The target was a BON domain-containing protein from Microbacterium kyungheense, possibly a single domain of it. The site of interest lay mainly on its helices and the loops beside them.

Target sequence: MLESCRLREPERCGRIVSKGVTVHDQTVEIVVSGPLSPDLVVTALEGFTVTTDAQGRTHVVGPVPDQARLIGLLAMFDGLHIAVISVNPIDDGDSHPHRVT

Starting design, an 83-residue helical minibinder: DNKTKLIYFLIEFLKEQLKEYVKEAEEDKDLEFILAIMKDFYGILKNLLKRAKKNNEDEELLKKIKDVMKEYEKEIKKIAKLI

On the target, the site included a helical stretch from Pro38 to Ala44 and another from Gln67 to Leu80, with loop residues such as Glu9, Glu46 and Asp66 nearby. All structures and binding outcomes here were computed, not measured. Each design made substitutions in the parent, the best binder up to that point. The first parent was the starting design, which could not be placed confidently on the target.

## Design 1

The E32I, A36M, D40P variant was expected to bind more weakly than the parent. Binder helix 2 lost two acidic side chains and gained a proline, which tends to disrupt helices. Neither design had a reliable pose, so contacts offered no explanation. The parent was kept.

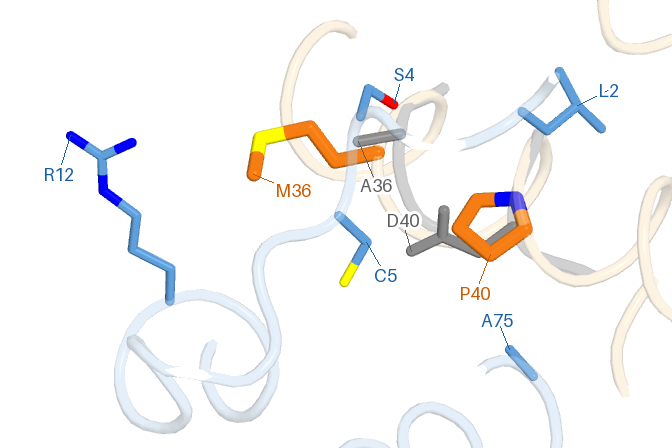
A36M and D40P with target Leu2, Arg12 and Ala75, the parent laid onto the new pose; close-ups show old side chains in gray, new ones in orange and target residues in blue. The close-ups each come from a single predicted structure, whose polar contacts are dashed; the text goes by what most predictions agree on, which may be fewer bonds.

## Design 2

In silico, D30N with I44T looked like a downgrade. A binder loop lost a charge, and helix 2 traded a hydrophobic side chain for a smaller polar one. The placement stayed uncertain, and neither substitution was kept.

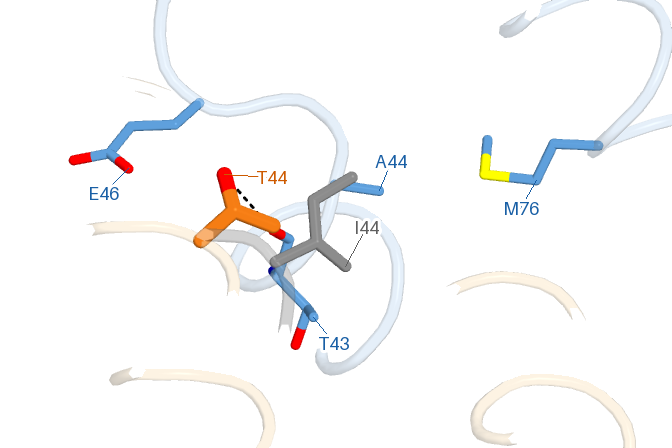
I44T with target Thr43, Ala44, Glu46 and Met76.

## Design 3

Predicted binding after L10Y, F13Y and E32K was worse than the parent's. Two hydrophobic positions in binder helix 1 gained hydroxyl groups, and a charge in helix 2 was reversed. No dependable complex emerged to show which mattered, and the parent stayed.

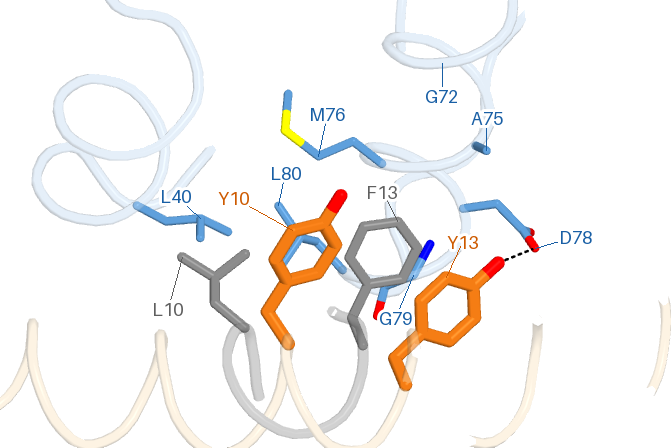
L10Y and F13Y with target Leu40, Ala75, Met76 and Leu80.

## Design 4

With E20D, F41Y and R51N, predicted affinity decreased. The substitutions shortened an acid in binder helix 1, and added a hydroxyl and removed a positive charge in helix 2. They were dropped, with the binding mode still unresolved.

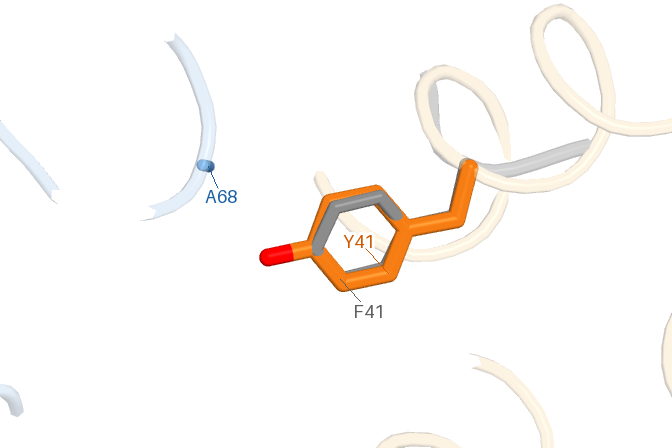
F41Y with target Ala68, the parent laid onto the new pose.

## Design 5

D30Y, I37V and I44S made a losing combination for predicted binding and were not kept. The binder gained an aromatic ring in a loop while two isoleucines in helix 2 shrank. This may have removed useful hydrophobic surface, but no trustworthy pose supported the idea.

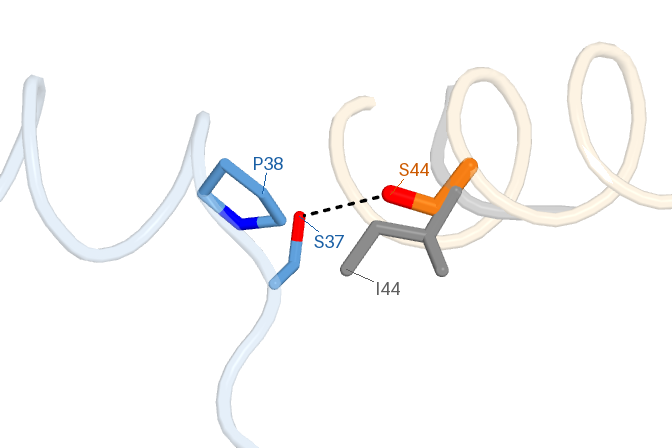
I44S with target Ser37 and Pro38, the parent laid onto the new pose.

## Design 6

The Q17N, F41M, R51K variant was expected to bind less tightly than the parent. It shortened an amide in binder helix 1, and in helix 2 exchanged a ring for a flexible chain and one base for another. Its position on the target was again uncertain, and it was set aside.

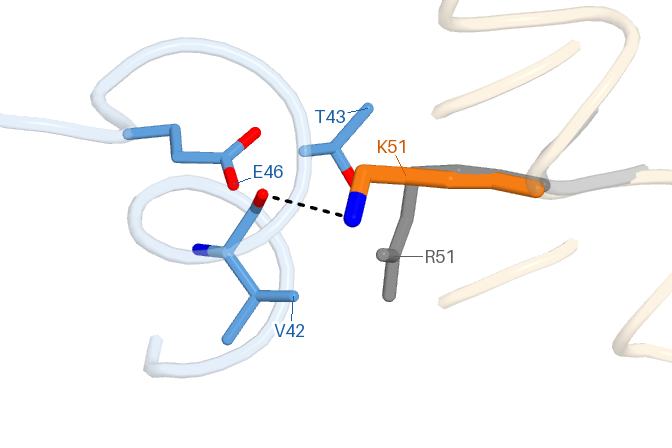
R51K with target Val42, Thr43 and Glu46.

## Design 7

Modelled together, E24P and I37R looked like a step down. Proline could have strained binder helix 1, and arginine put a charge at a hydrophobic position in helix 2. Without a credible pose, neither could be blamed, and the starting design remained the parent.

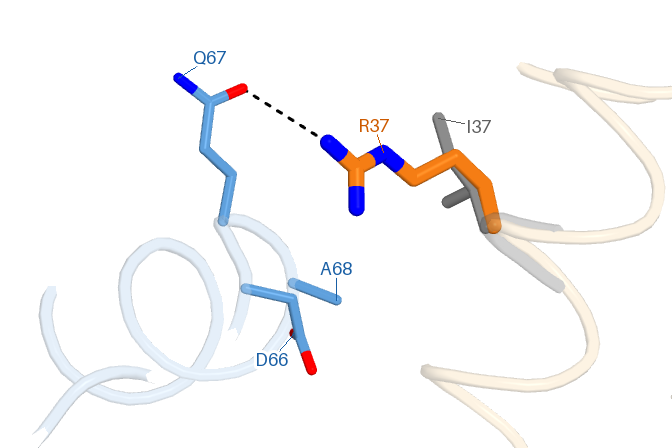
I37R with target Asp66, Gln67 and Ala68, the parent laid onto the new pose.

## Design 8

Predicted binding after L6F and E16R was better than the parent's, and this design became the new parent. The binder now had a confident pose, with Phe6 in helix 1 resting against target Leu40. Arg16, in the same helix, made no consistent contact. A larger ring plausibly suited the hydrophobic leucine, although the charge reversal could have helped indirectly.

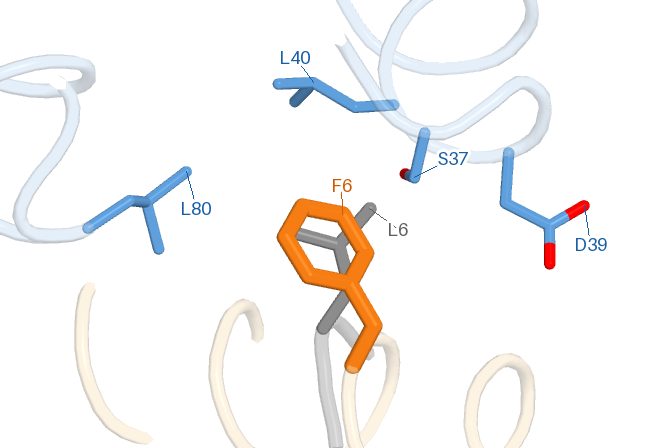
L6F with target Ser37, Asp39, Leu40 and Leu80.

## Design 9

With F33Q, I44M and N47R, predicted affinity fell, so the parent was kept. All three sat in binder helix 2. Phe33 had covered target Gln67, Ala68 and Ile71, and Ile44 had touched target Ala44. Binder Asn47 had lain against target Thr43, hydrogen bonding to its backbone and to Glu46. The variant had no reliable pose, perhaps because glutamine was a poor cover for a largely nonpolar patch, or because arginine was too long to reproduce the asparagine's bonds.

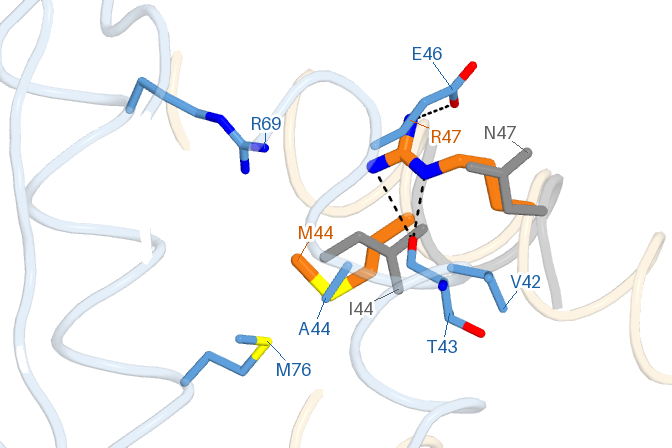
I44M and N47R with target Thr43, Ala44, Glu46 and Met76.

## Design 10

K3I with I44W was a winner for predicted binding by a large margin, and both were carried forward. In binder helix 1, Ile3 lay against target Asp39, as Lys3 had. In helix 2, Ile44 had reached only target Ala44, whereas Trp44 also met Gly72, Leu73 and Met76. The broad indole thus bridged both helical stretches, probably finding room beside the small alanine and glycine. This was the likelier source of the gain, though it was not tested alone.

The pose also shifted. Binder Phe6 gained contact with target Thr43, binder Ile37 reached target Ile71, and binder Phe9 replaced Phe13 against target Gly79.

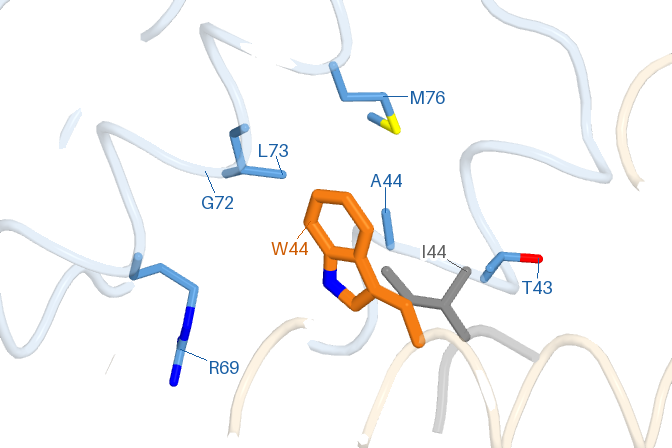
I44W with target Ala44, Gly72, Leu73 and Met76.

## Design 11

The F6L, F9Y, E32D variant was expected to bind far more weakly than the parent, and was dropped. In binder helix 1, Phe6 had packed against target Asp39, Leu40 and Thr43, and Phe9 against Gly79 and Leu80. Binder Glu32 in helix 2 had no lasting contact. The variant lost its confident pose, possibly because leucine filled less space or because the tyrosine hydroxyl met a nonpolar surface.

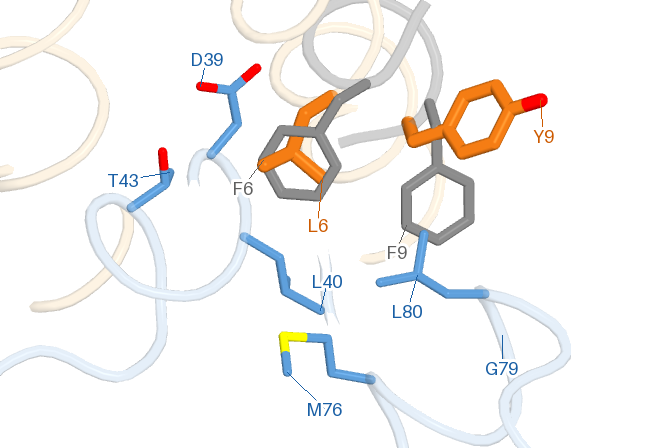
F6L and F9Y with target Asp39, Leu40, Thr43, Gly79 and Leu80.

## Design 12

In silico, I3H, A36V and L82E looked like a large downgrade, and the parent stayed. Binder Ile3 had touched target Asp39, while binder Ala36 in helix 2 only grazed target Asp66 and Ala68. Binder Leu82 in helix 3 had no steady contact. These modest interactions did not readily explain why the pose became uncertain. Valine and glutamate might instead have unsettled the binder's own fold.

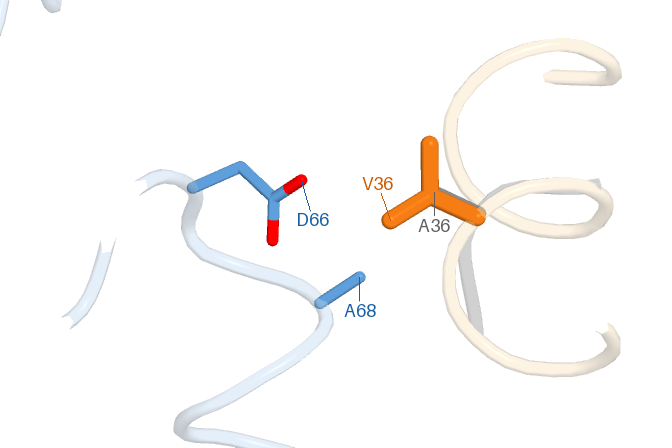
A36V with target Asp66 and Ala68, the variant laid onto the parent's pose.

## Design 13

Predicted binding after I3D and D30E was far worse than the parent's, and neither was kept. Binder Asp30 sat in a loop without a persistent target contact, and glutamate preserved its charge. I3D, however, put an acid at the position that had touched target Asp39. Repulsion was a plausible cause, but the variant gave no dependable pose in which to see it.

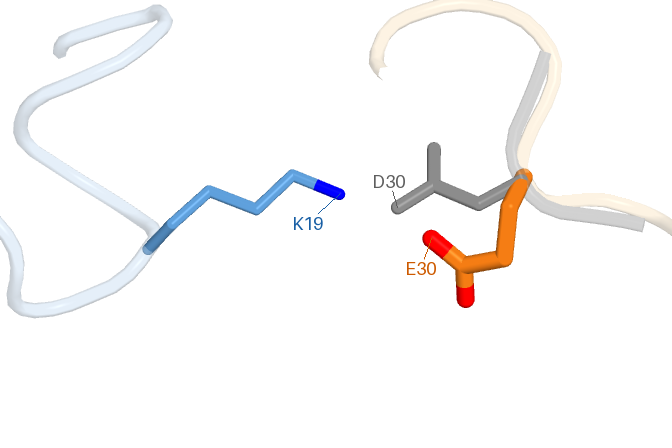
D30E with target Lys19, the variant laid onto the parent's pose.

## Design 14

With F6W and F41W, predicted affinity dropped sharply, and the parent was retained. Binder Phe6 had fitted against target Asp39, Leu40 and Thr43, and binder Phe41 in helix 2 against target Gly72. With both rings enlarged, the binder could no longer be placed confidently. At least one position may have lacked room for an indole.

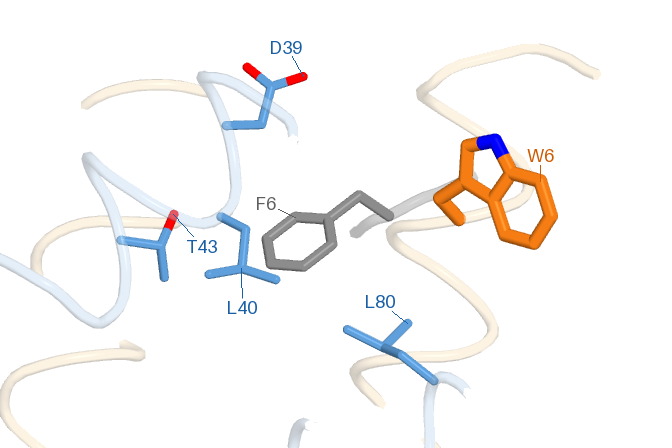
F6W with target Asp39, Leu40, Thr43 and Leu80, the variant laid onto the parent's pose.

## Design 15

F13H with L82D was a heavy loser for predicted binding and was discarded. Phe13 in binder helix 1 had rested on target Ala75 and Met76, a nonpolar surface likely to suit histidine less well. Binder Leu82 had no stable target contact, but aspartate there could have weakened helix 3. Either might have accounted for the loss of a reliable pose.

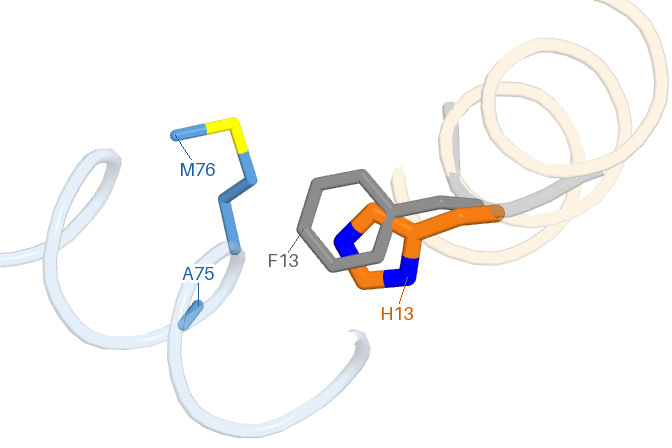
F13H with target Ala75 and Met76, the variant laid onto the parent's pose.

## Design 16

The A36Y, W44I, R51Q variant was expected to bind much less tightly than the parent, which was kept. In binder helix 2, a bulky tyrosine replaced the alanine that had brushed target Asp66 and Ala68. W44I removed the ring spanning target Ala44, Gly72, Leu73 and Met76. R51Q removed an arginine that had touched target Val42 and formed a salt bridge with Asp39. No confident pose remained, and crowding, lost packing and lost charge pairing could all have contributed.

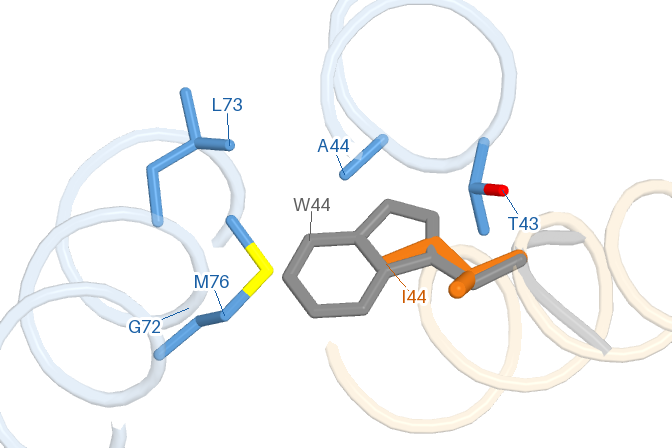
W44I with target Ala44, Gly72, Leu73 and Met76, the variant laid onto the parent's pose.

## Design 17

Modelled together, I3S, D40N and F41Y looked like an upgrade, and all were kept. Binder Ser3 hydrogen bonded to target Asp39, which Ile3 had merely touched. Binder Asp40 in helix 2 had packed and formed a salt bridge with target Arg69, but also sat near the like charge of Asp66. Neutral Asn40 gave up both attraction and repulsion, only skimming target Ala68, Arg69 and Gly72.

Binder Tyr41 stayed against target Gly72, as Phe41 had, and a shift in pose brought binder Leu10 onto target Met76. The new hydrogen bond and the relief of repulsion were plausible contributors, but no substitution was isolated. F41Y had also appeared in the unsuccessful design 4, with a different parent and companions.

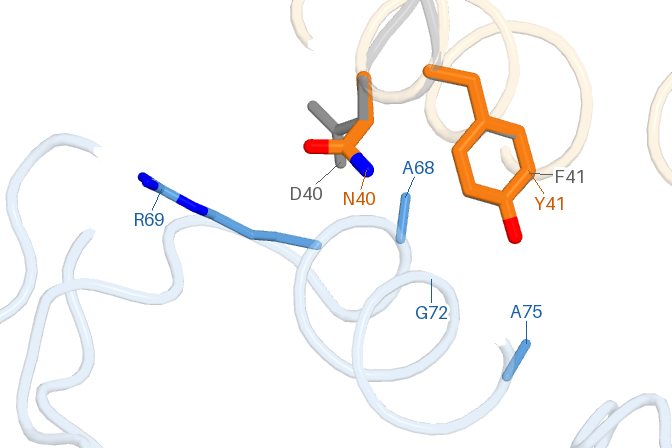
D40N and F41Y with target Ala68, Arg69, Gly72 and Ala75, the parent laid onto the new pose.

## Overall best design

Design 17 was the best overall, with a confident interface and far better predicted binding than the start. It carried K3S, L6F, E16R, D40N, F41Y and I44W.

Final sequence: DNSTKFIYFLIEFLKRQLKEYVKEAEEDKDLEFILAIMKNYYGWLKNLLKRAKKNNEDEELLKKIKDVMKEYEKEIKKIAKLI

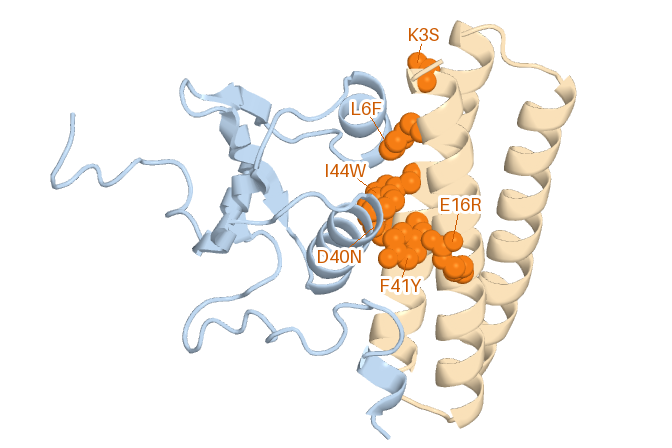
The whole final complex, with the target in pale blue, the binder in pale orange and side chains that differ from the start as orange spheres.

## What the predictions favored

The predictions favored a hydrophobic, largely aromatic face on binder helices 1 and 2. Trp44 spanned target Ala44, Gly72, Leu73 and Met76. From helix 1, Phe6 covered target Leu40 and Thr43, Phe9 met Gly79 and Leu80, and Leu10 and Phe13 shared Met76. From helix 2, Phe33 and Ile37 covered target Ala68 and Ile71, Tyr41 lay on Gly72, and Leu48 on Thr43.

Around this core, the favored design matched the target's acids with hydrogen bond donors and positive charge. Binder Ser3 and Arg51 engaged target Asp39, binder Asn47 bonded to target Glu46 and the Thr43 backbone, and binder Tyr21 bonded to target Glu9. A neutral amide at binder position 40 avoided placing an acid beside target Asp66.

The predictions disfavored designs with an acid at binder position 3, a smaller or larger replacement for Phe6, a smaller one for Trp44, more polar replacements for Phe9, Phe13 or Phe33, or prolines within the helices. Because every design combined substitutions, these preferences remained inferences for any single position.